# Shaping a nanobody against an MmcQ/YjbR family protein

The target was an MmcQ/YjbR family DNA-binding protein from Microbacteriaceae, possibly a single domain of it. The site combined mostly hydrophobic strand residues with neighbouring helices and loops that carried more polar groups.

Target sequence: MSVDQDNDVLVTSDGLRARGRLFAFMDGNDLVVALPEARARDLIQRAVGYEFEATGHPGRAWVRIRDRQLWSELAREAHEYVGEPPVGGDS

Starting nanobody (VHH, 120 residues): QVQLQESGGGLVQAGGSLRLSCAASGSISSFNLMGWYRQAPGKEREFVAGIILSIFTEYADSVKGRFTISRDNDTVYLQMNSLKPEDTAVYYCAAGPNSLNFEASDMDYWGQGTQVTVSS

Modelled complex:
Amino acid sequence: MSVDQDNDVLVTSDGLRARGRLFAFMDGNDLVVALPEARARDLIQRAVGYEFEATGHPGRAWVRIRDRQLWSELAREAHEYVGEPPVGGDS
Amino acid sequence: QVQLQESGGGLVQAGGSLRLSCAASGSISSFNLMGWYRQAPGKEREFVAGIILSIFTEYADSVKGRFTISRDNDTVYLQMNSLKPEDTAVYYCAAGPNSLNFEASDMDYWGQGTQVTVSS
Repeated sequence: MSVDQDNDVLVTSDGLRARGRLFAFMDGNDLVVALPEARARDLIQRAVGYEFEATGHPGRAWVRIRDRQLWSELAREAHEYVGEPPVGGDS
Repeated sequence: QVQLQESGGGLVQAGGSLRLSCAASGSISSFNLMGWYRQAPGKEREFVAGIILSIFTEYADSVKGRFTISRDNDTVYLQMNSLKPEDTAVYYCAAGPNSLNFEASDMDYWGQGTQVTVSS
């Protein structure tokens, strides 16, 4: 139970993946993370994050984070976001 | 210029513990990857443990449950418990400031190594 996070994070040349889903990578000196749309919008509105055009990763709200002090926490949020089991049609 | 300095190696009996430390000559707050590798005589260098963005940890299968990597500001530690003779090696600290990948070729900085010897 306590090691599920470590077991599902895969380090690849493209960045960090959970369950095959890319959630964090470096673009230049900035961290780019996949976050829920409302969270990404909030960070951008507050000028904490910046829009990132992810041509190769459509359908996700990618946010560029320049403040290194935020990288660990936002990467954790991104991991939890993409690593969540699907809330499927099971009753 | 950044230099990594290991400390804490030595001789210990099987079943014992050691804690390795790695300090940078400059601040390591901006390092994305910090990790430990080891090499025994006549063997290939192998990954031991690493920490990514100060939050995600990875371990080689041979050390899971016995070794713990941690970070406290500018120092990275490797706590080694339940040591076995097979853990005898030179342990190297390595850092990749702009990488998220523990390939040895992606590690930009290396320490000089510290010897760990586990007697039976």

Residues are numbered sequentially along each chain, without an antibody numbering scheme. All structures and binding outcomes were computational estimates, and none was measured.

In the starting model, the binder's CDR2 set F56 among target Q5, V9, L16, F23, A75 and H79, with binder I52, L53, I55, T57 and E58 making contacts alongside. L100 in CDR3 lay on target L16, F25 and M26, and S30 in CDR1 rested against target R68. Each variant was made from the current lead, the best design up to that point.

## 1. Binder positions 30 and 100

Against the starting design, S to A at position 30 with L to A at position 100 was predicted to bind far worse. The variant could not be placed reliably on the target, so its contacts were unknown. Alanine probably could not cover target L16, F25 and M26 as leucine had, although the two mutations were not separated. Both were dropped.

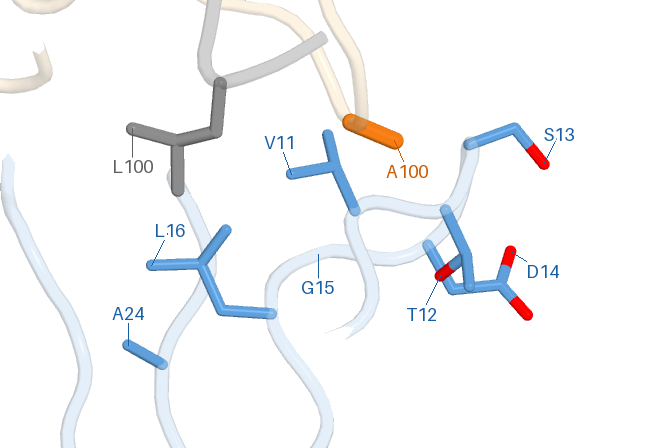
L to A at position 100, laid onto the earlier pose near target V11, L16 and A24, with the old side chain gray, the new one orange and target residues blue. These views use one predicted model apiece and draw its polar contacts as dashes; the text follows the consensus of the predictions, so the two can differ.

## 2. Binder positions 30 and 55

With S to G at position 30 and I to G at position 55, predicted binding stayed about where it was, and the lead was unchanged. Binder G30 only grazed target R68, while G55 gave up the packing against target S72 and R76 and just brushed D6. New contacts elsewhere may have compensated: binder L53 packed against target S72, binder N98 hydrogen-bonded to target R68, and binder F102 reached target V11.

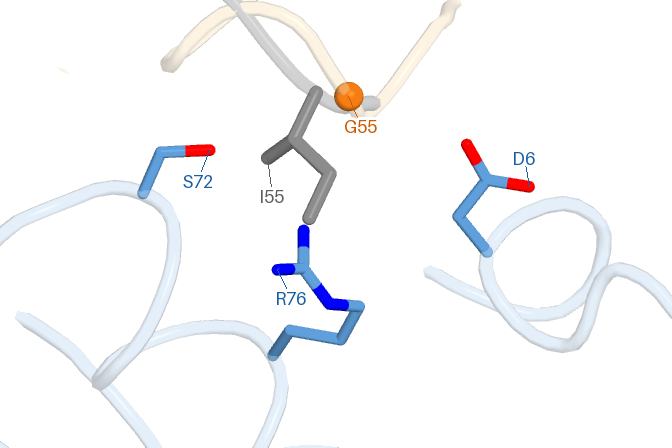
I to G at position 55, beside target D6, S72 and R76.

## 3. Binder position 53

Once L to D at position 53 was introduced, binding was expected to fall far below that of the current lead. The leucine had made a backbone hydrogen bond to target S72, whereas the variant gave no trustworthy complex and was discarded. Aspartate could in principle have kept that bond, so the likelier problem was putting a charge beside a largely hydrophobic surface.

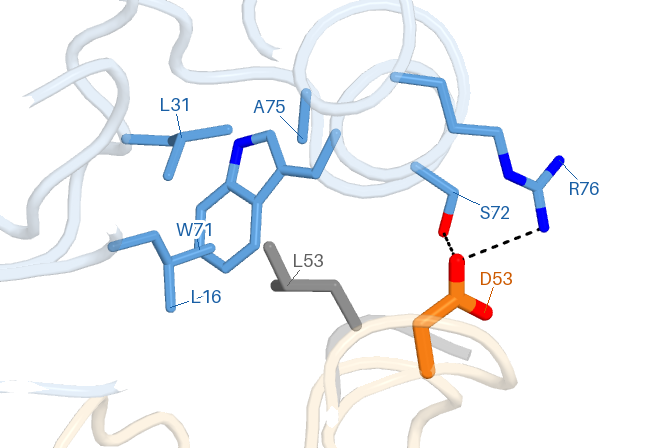
L to D at position 53, near target L16, L31, W71 and S72.

## 4. Binder positions 100 and 101

Compared with the current lead, L to I at position 100 with N to T at position 101 was predicted to bind worse. Binder I100 still met target L16, F25 and M26 and added G15. Binder T101 packed against target V11, where the asparagine had only skimmed V11, T12 and S13. These contacts did not explain the decline, and neither mutation was kept.

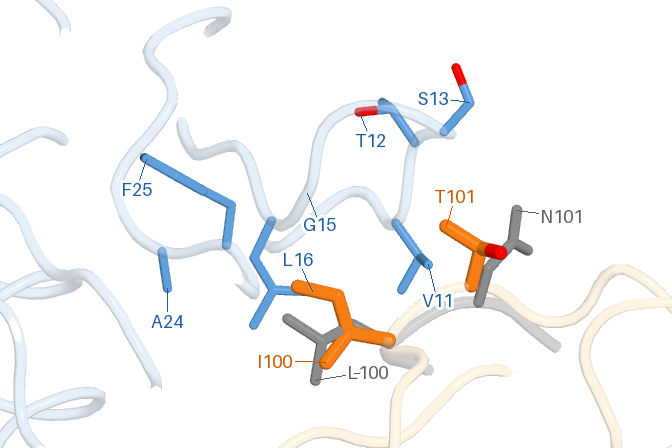
L to I at position 100 and N to T at position 101, near target V11, G15, L16 and F25.

## 5. Binder positions 56 and 58

With F to Y at position 56 and E to R at position 58, modelled binding held roughly steady, so the lead stood. The tyrosine retained target V9, L16, F23 and H79 and added a hydrogen bond to H79, but lost Q5 and A75. The arginine lay against target V11 as the glutamate had, suggesting that the sign of the charge mattered little there. Binder N98 also gained hydrogen bonds to target N29 and R68, without a net benefit.

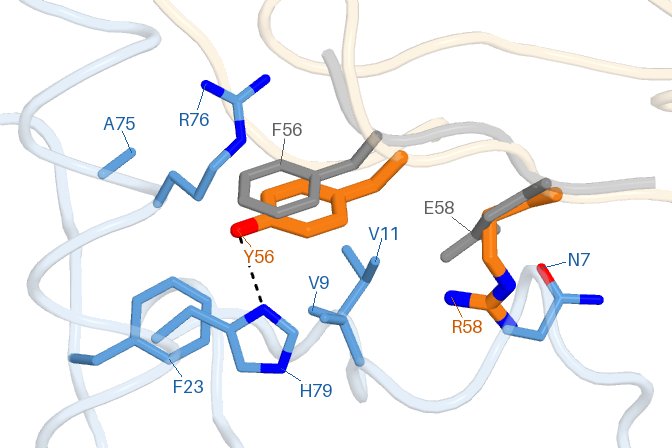
F to Y at position 56 and E to R at position 58, near target V9, V11, F23 and H79.

## 6. Binder positions 30 and 58

Once S to D at position 30 and E to F at position 58 were in place, binding was expected to increase, and this variant became the current lead. Binder F58 covered target V9 as well as V11, a plausible gain from setting a ring on two valines. Binder D30 stayed against target R68, where its negative charge may have helped. Binder F56 also picked up target N7, and binder N98 again hydrogen-bonded to target N29 and R68. Neither mutation could take the credit alone.

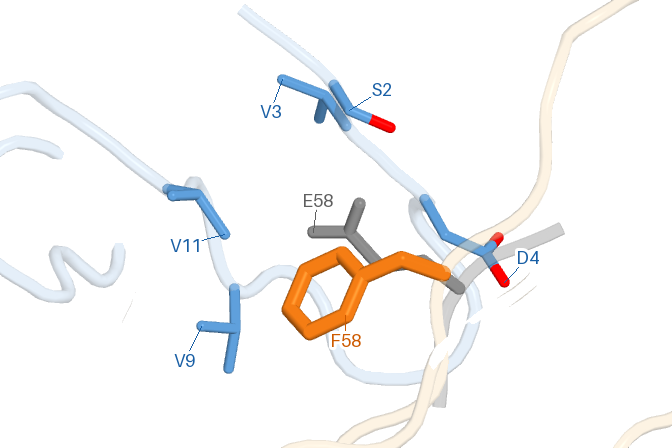
E to F at position 58, near target D4, V9 and V11.

## 7. Binder position 56

Against the current lead, F to H at position 56 was predicted to bind far worse. The phenylalanine had touched target N7, V9, L16, F23, A75 and H79, whereas the histidine held only V9 and H79. A smaller, more polar ring apparently suited this hydrophobic pocket poorly, and phenylalanine was retained.

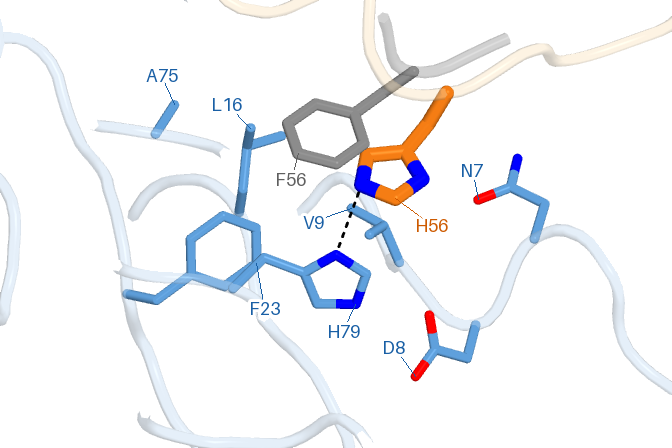
F to H at position 56, among target V9, L16, F23, A75 and H79.

## 8. Binder positions 56 and 102

With F to W at both positions 56 and 102, computed binding stayed about level. Binder W56 preserved the phenylalanine's contacts and extended to target R76, while binder W102 reached target V11 from a position that had lacked a stable contact. The pocket seemed to accept a larger ring, but the added surface brought no clear advantage, and the lead was unchanged.

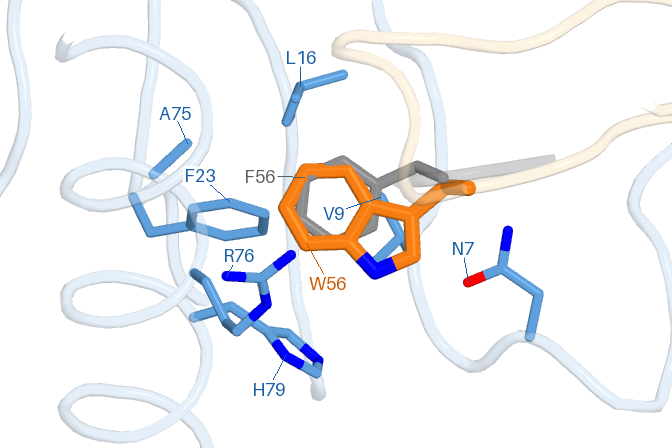
F to W at position 56, among target V9, L16, F23, R76 and H79.

## 9. Binder positions 53 and 54

After L to V at position 53 and S to A at position 54, binding was expected to decrease relative to the current lead. Binder V53 kept the backbone hydrogen bond to target S72 but lost the packing that leucine had by then made against target W71. Binder position 54 only brushed target S72 with either residue, and binder F56 lost target N7. Valine's shorter reach was a plausible cause, though it was not tested alone. The pair was set aside.

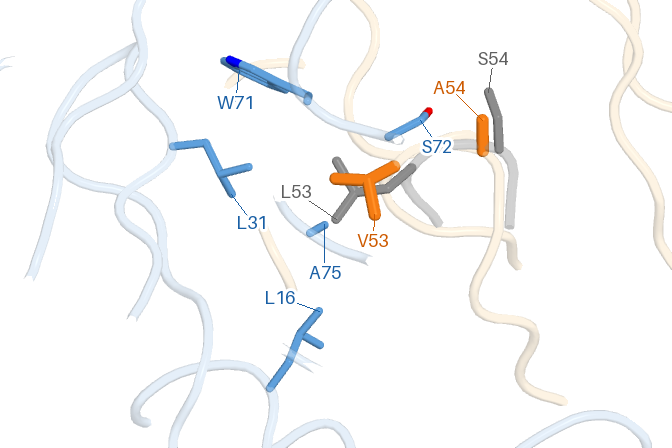
L to V at position 53 and S to A at position 54, near target L31, W71 and S72.

## 10. Binder position 59

Set beside the current lead, Y to H at position 59 was predicted to be roughly equivalent. The tyrosine had rested on target D4, while the histidine made only glancing contact with target D6. This acidic edge of the site seemed to contribute little, and the tyrosine stayed.

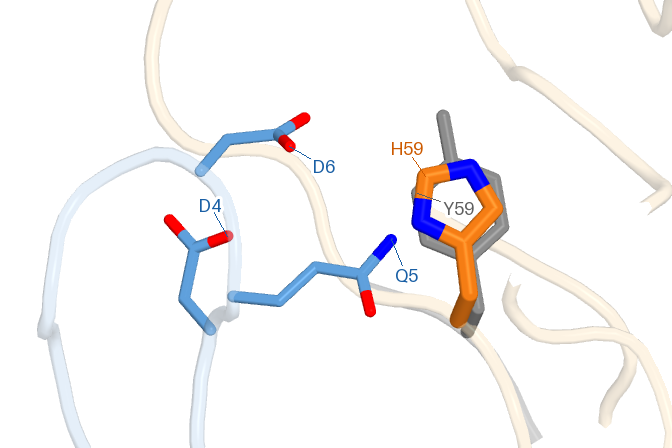
Y to H at position 59, beside target D4, Q5 and D6.

## 11. Binder position 97

With P to S at position 97, predicted binding went up, and the variant became the current lead. Both residues made a backbone hydrogen bond to target R68, so the visible gains lay elsewhere. Binder T57 formed a backbone hydrogen bond to target N7, and binder L100 extended onto target A24. Removing the proline's constraint may have let CDR3 settle more comfortably.

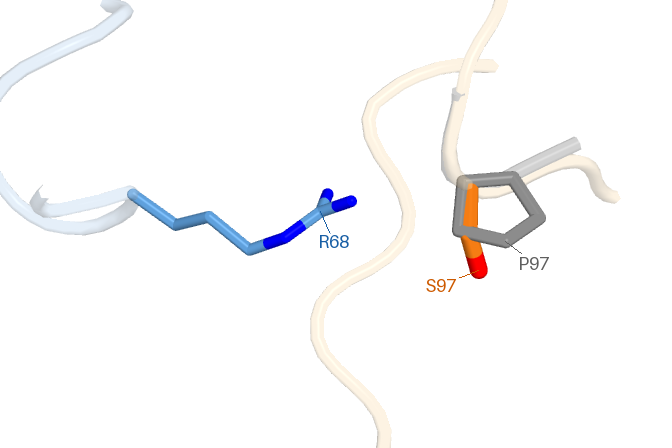
P to S at position 97, beside target R68.

## 12. Binder positions 55 and 100

Once I to Q at position 55 and L to W at position 100 were introduced, binding was expected to weaken. Binder Q55 kept target R76 and added packing and a hydrogen bond with S72, while binder W100 exchanged target A24 for L31. Binder T57 gained a hydrogen bond to target D6 but lost its backbone bond to N7, and binder S97 and N98 lost their bonds to target R68 and N29, respectively. The bulky indole may have displaced CDR3, although the glutamine could have contributed. Neither was carried forward.

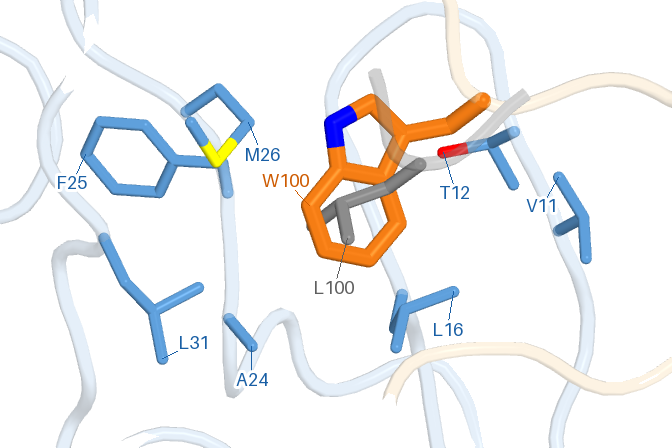
L to W at position 100, near target L16, A24, F25, M26 and L31.

## 13. Binder positions 58 and 97

Relative to the current lead, F to E at position 58 with S to P at position 97 was predicted to bind worse. Both mutations restored starting residues. Binder E58 kept target V11 but lost V9, and binder P97 scarcely reached target R68. Binder T57 lost its backbone bond to target N7, and binder N98 came away from target N29. This agreed with the earlier gains, and the lead kept F58 and S97.

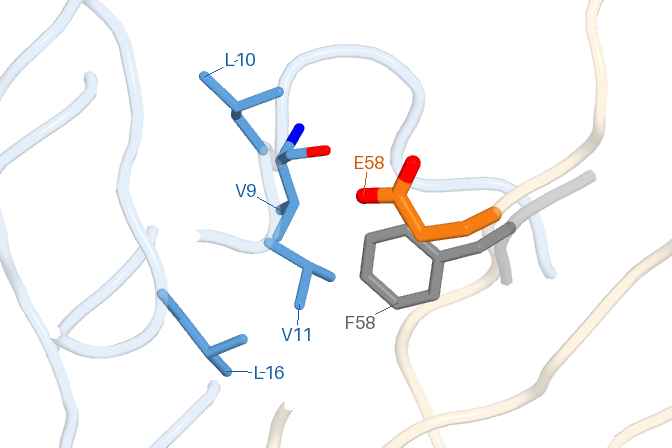
F to E at position 58, near target V9, L10, V11 and L16.

## 14. Binder positions 56 and 58

With F to V at position 56 and F to W at position 58, modelled binding went down. Binder V56 held only target V9, leaving L16, F23, A75 and H79, while binder W58 lay on target L10 and V11 instead of V9 and V11. Binder I52 and I55 gained target V11 and A75, respectively, and binder N101 lost target V11. The underfilled pocket was the likeliest cause, though the tryptophan's share was unknown. The lead stood.

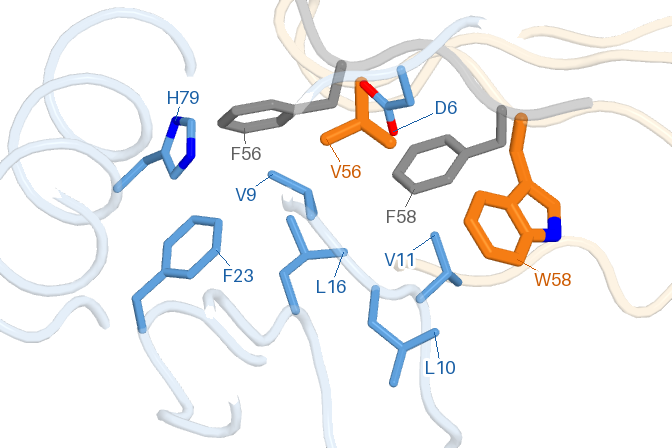
F to V at position 56 and F to W at position 58, near target V9, L10, V11, F23 and H79.

## 15. Binder positions 32 and 33

After N to S at position 32 and L to I at position 33, binding was expected to rise, and both mutations entered the current lead. Binder S32 lay against target W71 as the asparagine had, and neither residue at position 33 made a lasting contact. Binder L53 gained target L31 and binder I55 gained target A75, while the backbone hydrogen bonds from binder L53 and T57 to target S72 and N7 disappeared. The local contacts did not explain the gain, which may have come from an indirect shift in CDR2 packing.

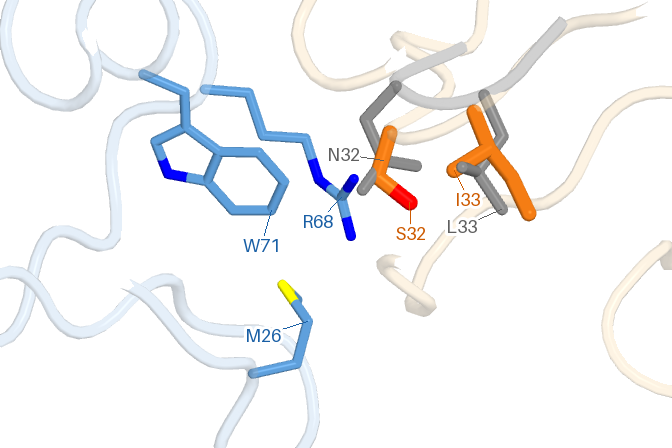
N to S at position 32 and L to I at position 33, near target M26, R68 and W71.

## 16. Binder positions 52 and 101

Against the current lead, I to P at position 52 with N to S at position 101 was predicted to bind worse. The proline lost isoleucine's contact with target L16, and the serine only grazed target V11, where the asparagine had packed. Binder F102 gained target V11, apparently without making up the difference. Lost packing or a backbone strained by proline could have been responsible, and both mutations were dropped.

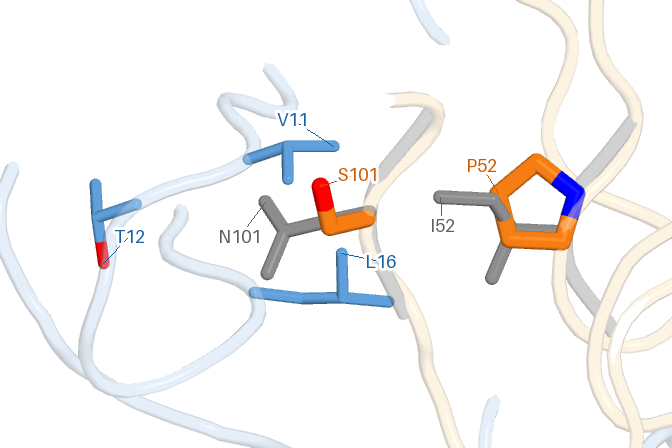
I to P at position 52 and N to S at position 101, near target V11, T12 and L16.

## The final design and what the target favored

The best design overall was variant 15, which was predicted to bind far better than the start and had a confidently modelled interface. It carried S to D at position 30, N to S at position 32, L to I at position 33, E to F at position 58 and P to S at position 97.

Final sequence: QVQLQESGGGLVQAGGSLRLSCAASGSISDFSIMGWYRQAPGKEREFVAGIILSIFTFYADSVKGRFTISRDNDTVYLQMNSLKPEDTAVYYCAAGSNSLNFEASDMDYWGQGTQVTVSS

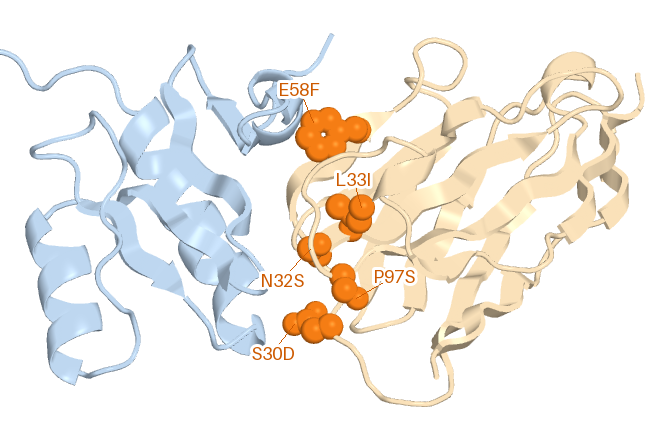
The whole final complex, with the target pale blue, the binder pale orange and the side chains that differ from the start as orange spheres.

The predictions favored a hydrophobic core built around a large aromatic residue at binder position 56, facing target V9, L16, F23, A75 and H79. Phenylalanine sufficed, and tyrosine and tryptophan were tolerated in paired mutations. Around it, they favored binder F58 over target V9 and V11, binder I52 on target L16, binder L53 against target L31 and W71, and binder L100 across target L16, A24, F25 and M26.

At the polar rim, the preferred arrangement put binder D30, S97 and N98 around target R68, with N98 also bonding to target N29, and serine outperformed proline at position 97. Binder positions 55 and 59 appeared more forgiving.

The clearest things to avoid, by these predictions, were aspartate at binder position 53 and histidine at 56. Paired mutations also cast doubt on valine at 53 or 56, proline at 52, and alanine, isoleucine or tryptophan at 100. Extra bulk or an extra hydrogen bond did not reliably improve predicted binding, and the designs that fared best kept the hydrophobic surface covered while preserving the contacts around target R68.